# Nanobody mutations against a WYL domain-containing protein

Target, a WYL domain-containing protein from Cloacibacterium sp.: MTLQEIQAAIEEHGNNFVQITFLNGSIIRCVLRDAYPAHPNDPRGYTEPYFYVTRIDVDQNPIEKFNCSEVQEIEAI

Starting nanobody, numbered sequentially along the chain: EVQLVESGGGVVQPGGSLRLSCVASRIDISYLIMAWYRQTPGNQRDWLATIGSKGQTFYADSVKGRFTVSRDNAKNTVYLQMNSLRPEDTALYYCRDLDYGYWGQGTLVTVSS

Predicted complex (target, then binder):
Amino acid sequence: MTLQEIQAAIEEHGNNFVQITFLNGSIIRCVLRDAYPAHPNDPRGYTEPYFYVTRIDVDQNPIEKFNCSEVQEIEAI
Amino acid sequence: EVQLVESGGGVVQPGGSLRLSCVASRIDISYLIMAWYRQTPGNQRDWLATIGSKGQTFYADSVKGRFTVSRDNAKNTVYLQMNSLRPEDTALYYCRDLDYGYWGQGTLVTVSS
Repeated sequence: MTLQEIQAAIEEHGNNFVQITFLNGSIIRCVLRDAYPAHPNDPRGYTEPYFYVTRIDVDQNPIEKFNCSEVQEIEAI
Repeated sequence: EVQLVESGGGVVQPGGSLRLSCVASRIDISYLIMAWYRQTPGNQRDWLATIGSKGQTFYADSVKGRFTVSRDNAKNTVYLQMNSLRPEDTALYYCRDLDYGYWGQGTLVTVSS
């Protein structure tokens, strides 16, 4: 998905639970957080638009970053 | 300092019920995603249930239908109602704030005949 599509999903779903299907076939359950464009001066070297989620069903750290281009589909659950 | 304090643990027979509470201080949980975990000796903490800021819930398959998570934002408190308890539910139970990552210290539940 594009940055604009991820931003639209953030606005549509708010703090509701969603399922994300990735292009590699993996699936997560989460709440969508903020999305960001790539910035040429990013000290972390993030070269693609990206977003954060709070995963709702994991044993470890629930905060995770993904590139927008990895996402195939976002649907409410 | 932010604190999450669990209570309500104890000894109960198989088939029994317990209600756990998690009271937060120095953090307002009204807008936070809260969750319950449990831990047995020698193992990592296992996720059990999550409650969203709007009251939406999601459960691990192992507890679905037996456990119910709820919240009372006016009391800054999250609850775990545990029904149909089994010996394998014996564990230290923790609440967690999924947004900032705070943990409680845990409350012990023992299910034994």

All structures and binding changes here are computed predictions, not measurements.

## CDR2 and the neighbouring loops

Round 1. Suppose F58H+R96L enters the starting binder, our working design. What happens to binding?

Result: It is predicted to weaken sharply. Binder F58 lies against target F17, R29, I56 and D57, while binder R96 hydrogen-bonds to the target's Q60 backbone and rests on P62. The variant has no reliable placement. Histidine is smaller and more polar, and leucine cannot make arginine's bond, so either could be responsible.

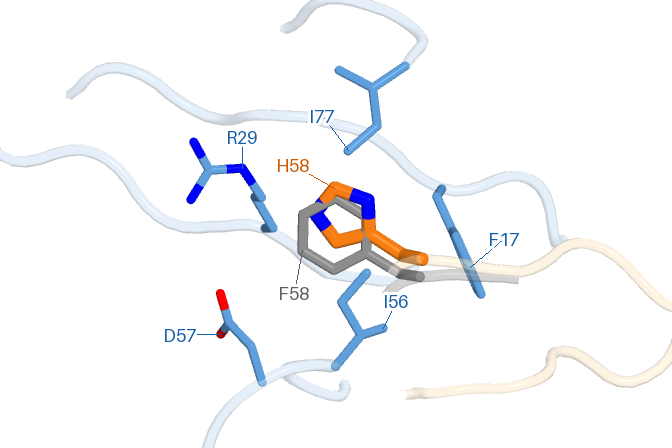
F58H near target F17, R29, I56, D57 and I77, with the old side chain gray, the new one orange and target residues blue. In every panel, a dashed line is a polar contact in that particular model; a bond that most other predictions lack is treated as absent in the text.

Round 2. How does I33Y+T57D alter the interaction?

Result: The modelled interaction is greatly diminished, and its geometry becomes uncertain. Binder I33 in CDR1 fits against target V31 and T54, where tyrosine may be too bulky. Aspartate adds charge at binder position 57, which only grazes target F17.

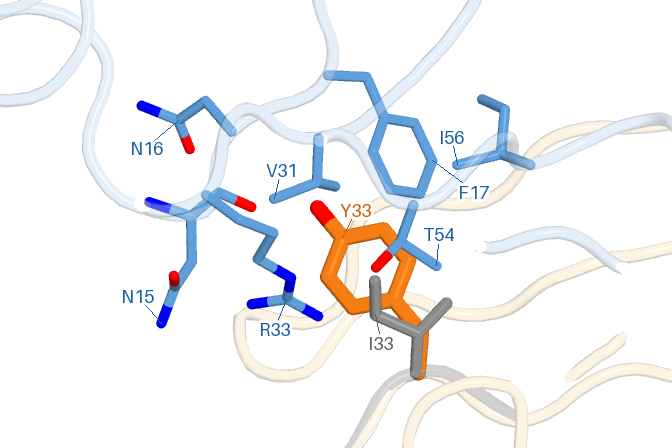
I33Y, overlaid on the earlier pose, near target F17, V31, R33 and T54.

Round 3. Does T57M+D99F outperform the working design?

Result: No, it is predicted to underperform, with no dependable binding arrangement. Phenylalanine cannot keep the salt bridge from binder D99 in CDR3 to target R33. That seems a likelier cause than methionine at the peripheral position 57, though the two are not separated.

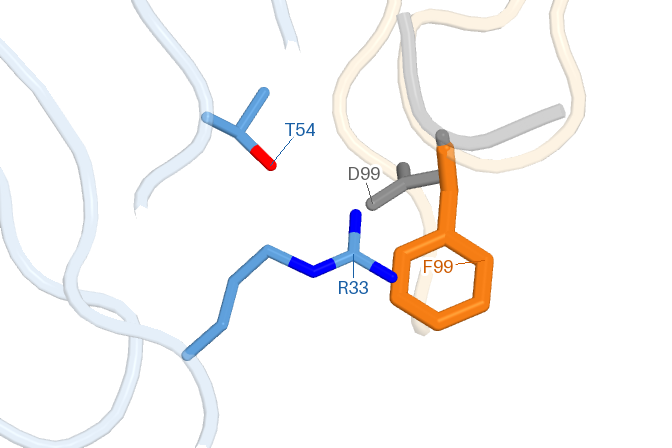
D99F beside target R33 and T54.

Round 4. How does T50I+T57S change affinity?

Result: It probably lowers it greatly, and the complex is no longer clearly defined. Binder T50 both touches target I56 and hydrogen-bonds to its backbone. Isoleucine lacks the hydroxyl for that bond, which may matter more than the modest change to serine.

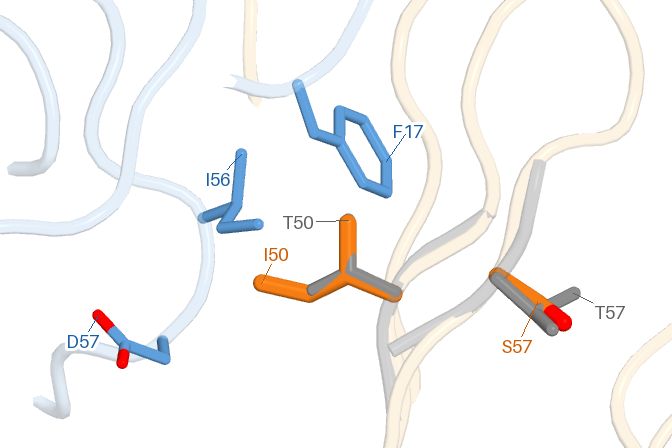
T50I+T57S, overlaid on the earlier pose, near target F17, I56 and D57.

Round 5. Suppose the binder carries Q56A+T57I. What happens to binding?

Result: It would probably weaken. Binder A56 still meets target F17 but loses glutamine's hydrogen bond to the target's N15 backbone. Binder I57, like threonine, only brushes F17, so it appears to offer nothing in return.

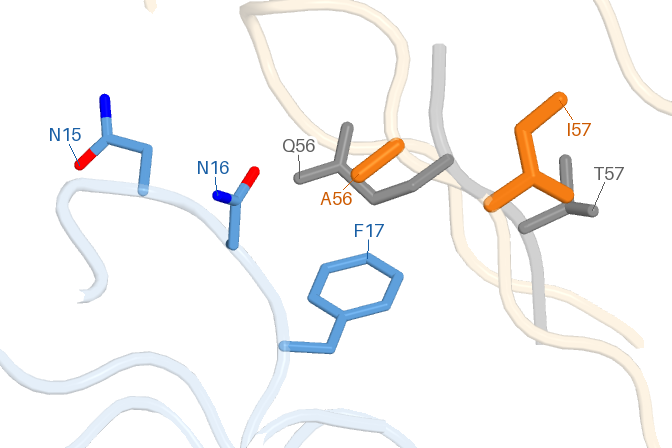
Q56A+T57I beside target N15, N16 and F17.

Round 6. What does T50P+L98N do to the interaction?

Result: The computed interaction is much diminished, with no trustworthy pose. Proline removes the hydroxyl that binder T50 offers the target's I56 backbone and may distort the strand. Asparagine puts a polar group where binder L98 covers the target's nonpolar P62.

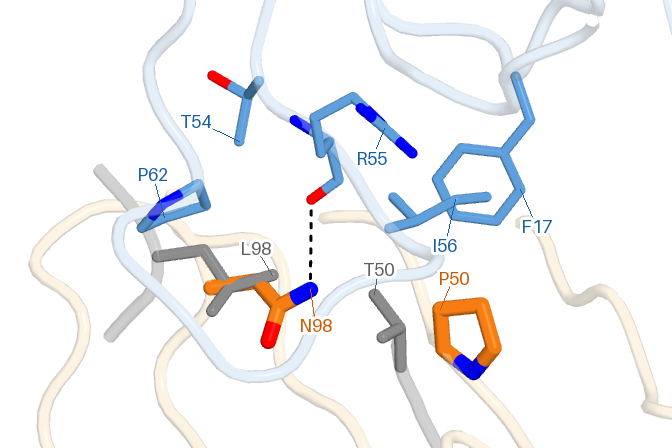
T50P+L98N near target F17, T54, R55, I56 and P62.

Round 7. Does G52V+D99G bind better than the working design?

Result: No, it is predicted to fall far short, and its position on the target is unresolved. Binder G52 sits at the edge of target F17, where valine may not fit. Glycine at binder position 99 gives up the charge that pairs with target R33.

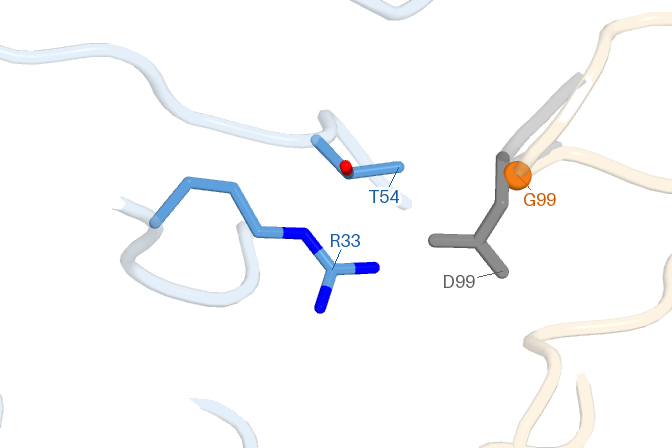
D99G, overlaid on the earlier pose, near target R33 and T54.

## CDR1 and CDR3

Round 8. How does Y31K+G101D change affinity?

Result: It probably raises it, and both mutations join the working design. Binder position 31 has no lasting target contact before or after, and the new D101 just reaches target N61 and P62.

In the binder's framework, Y37 now packs against target V58, D46 no longer sits near the like-charged target D59, and W47 loses a backbone hydrogen bond to D59. Less repulsion may help, but the direct contacts explain little, and neither mutation can be credited alone.

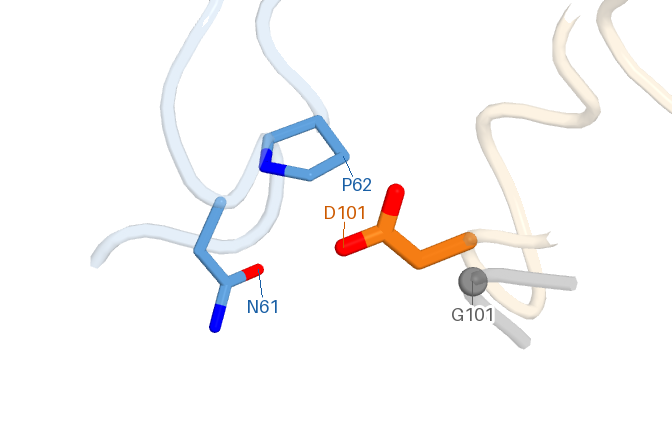
G101D beside target N61 and P62.

Round 9. Suppose I33F+L98P is introduced. What becomes of binding?

Result: It would likely weaken a great deal. Binder F33 adds target F17 and I56 to isoleucine's contacts, but P98 keeps only target P62, whereas L98 in the working design also reaches I56.

Binder Q56 and R96 lose their bonds to the target's N15 and Q60 backbones, and binder D46 again approaches target D59. Despite new bonds from binder W47 and K54, the larger ring and rigid proline may together unsettle the fit.

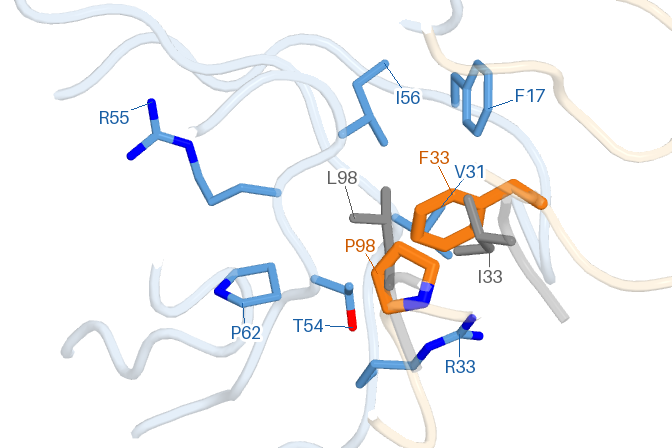
I33F+L98P near target F17, V31, T54, I56 and P62.

## Around target F17, I56 and P62

Round 10. How does G52W+Q56L affect the interaction?

Result: The predicted interaction is severely diminished, and no convincing pose emerges. Tryptophan needs far more room beside target F17 than binder G52 does. Leucine cannot reproduce the hydrogen bond from binder Q56 to the target's N15 backbone.

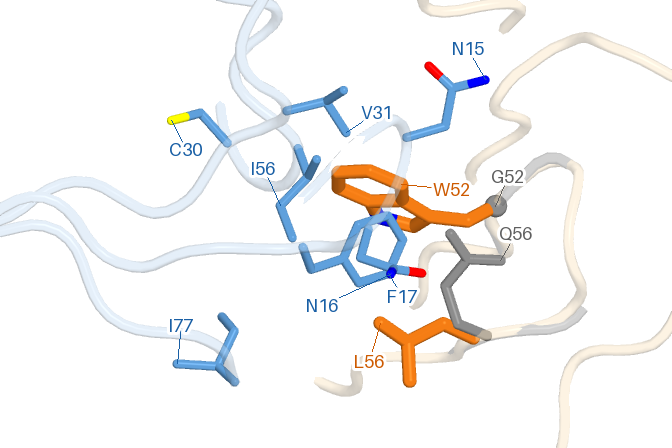
G52W+Q56L, overlaid on the earlier pose, near target N15, N16, F17 and I56.

Round 11. Does G52A+L98I outperform the working design?

Result: No, it is expected to underperform. Binder A52 makes fuller contact with target F17, and I98 retains target I56 and P62. However, binder I33 loses target T54, and binder Q56 trades the target's N15 backbone for those of F17 and I77. These shifts do not clearly explain the decline.

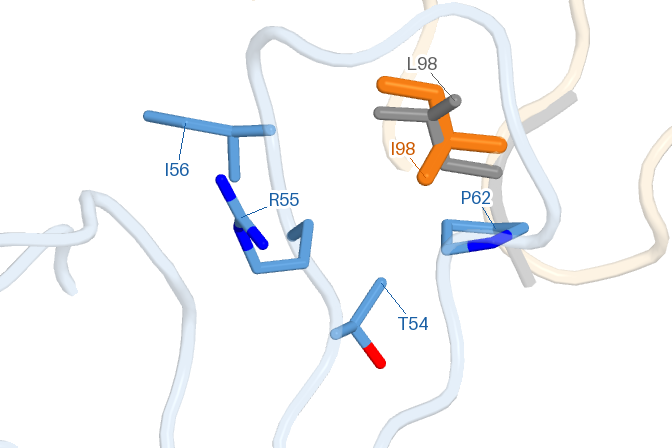
L98I near target T54, R55, I56 and P62.

Round 12. What does I33M+L98S do to affinity?

Result: It probably lowers it steeply, leaving the binding mode in doubt. Methionine is longer and more flexible than binder I33, which fits target V31 and T54. Serine, small and polar, is unlikely to cover target I56 and P62 as binder L98 does.

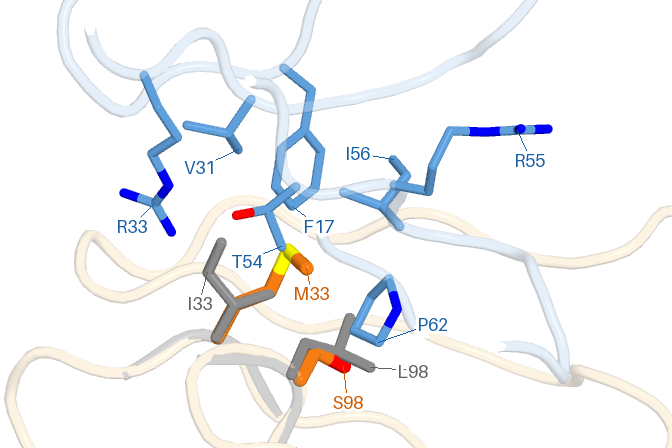
I33M+L98S, overlaid on the earlier pose, near target V31, T54, I56 and P62.

Round 13. Suppose the binder takes T57R+L98A. What happens to binding?

Result: It would probably weaken greatly, with no settled placement. Alanine is nonpolar but likely too short to span target I56 and P62 as binder L98 does. Arginine at binder position 57 also brings bulk and charge near target F17.

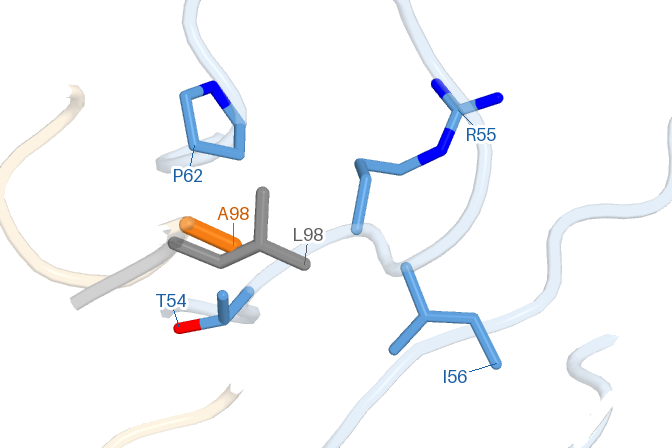
L98A near target T54, R55, I56 and P62.

## CDR2 and the target loop from N15 to F17

Round 14. How does K54N+G55N alter the interaction?

Result: The modelled interaction is enhanced, and both mutations are carried forward. Binder K54 only skims target N16, whereas N54 hydrogen-bonds to it, a pairing that suits two amides. Binder position 55 stays out of steady contact.

Binder R45 gains a salt bridge to target D59, and binder Q56 switches from the target's N15 backbone to those of F17 and I77. That switch also accompanies the decline in round 11, so the other new bonds seem the better explanation.

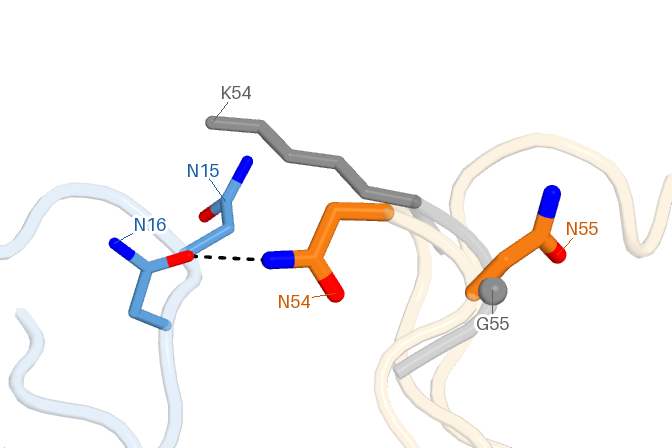
K54N+G55N beside target N15 and N16.

Round 15. Does G52D+F58Q bind better than the working design?

Result: No, it is predicted to do far worse. Binder D52 presses a charge against the target's nonpolar F17. Binder Q58 keeps target F17, I56 and I77 but loses R29, and binder Q56 loses its bonds to the target backbone. Added packing by binder W47 and T50 apparently cannot offset this more polar surface.

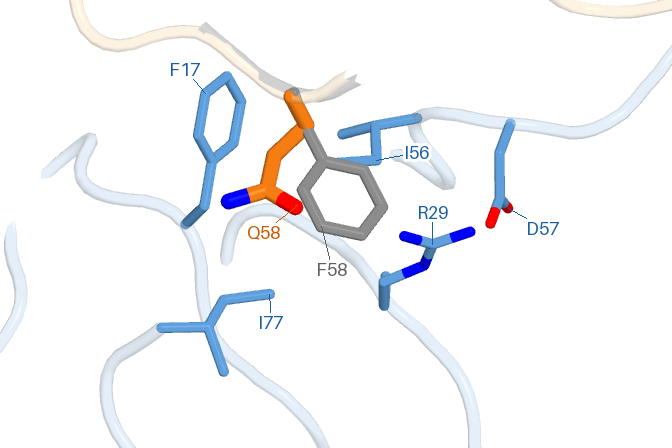
F58Q near target F17, R29, I56, D57 and I77.

Round 16. How does I51F+D99E change affinity?

Result: It probably leaves it about unchanged, so the working design stays. Binder F51 grazes target F17 as isoleucine does, and E99 preserves the salt bridge to target R33. New contacts from binder N54 to target N15 and binder Y37 to target D59 may balance the bonds that binder R45 and R96 lose to D59.

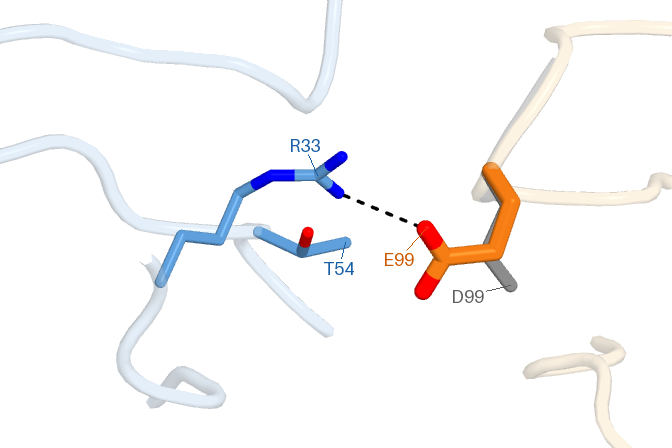
D99E beside target R33 and T54.

## What this target wants

The best design carries Y31K+K54N+G55N+G101D. It is predicted to bind far better than the start, with moderate confidence in the interface.

Final sequence: EVQLVESGGGVVQPGGSLRLSCVASRIDISKLIMAWYRQTPGNQRDWLATIGSNNQTFYADSVKGRFTVSRDNAKNTVYLQMNSLRPEDTALYYCRDLDYDYWGQGTLVTVSS

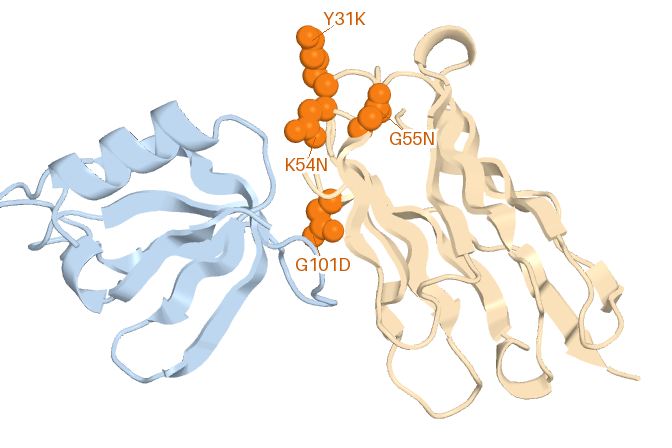
The final complex, with the target pale blue, the binder pale orange and side chains that differ from the start as orange spheres.

Because mutations come in pairs, single-position preferences are inferences. The predictions favor a nonpolar core: binder F58 against target F17, R29, I56 and I77, binder L98 across target I56 and P62, and binder I33 on target V31 and T54.

Around it, they favor side chains that hydrogen-bond to the target backbone: binder Y37 to V58, W47 and T50 to I56, Q56 to F17 and I77, and R96 to V58, D59 and Q60. They also favor an amide at binder position 54 facing target N16, an acid of either length at binder position 99 facing target R33, and binder R45 paired with target D59.

The predictions argue against replacing binder G52, resizing the core side chains or making them polar, stripping polar groups from binder positions 50, 56, 96 and 99, or bringing an acid close to target D59. No variant altering binder T57 helps. Both predicted gains come from changing positions with little or no target contact while keeping the core residues.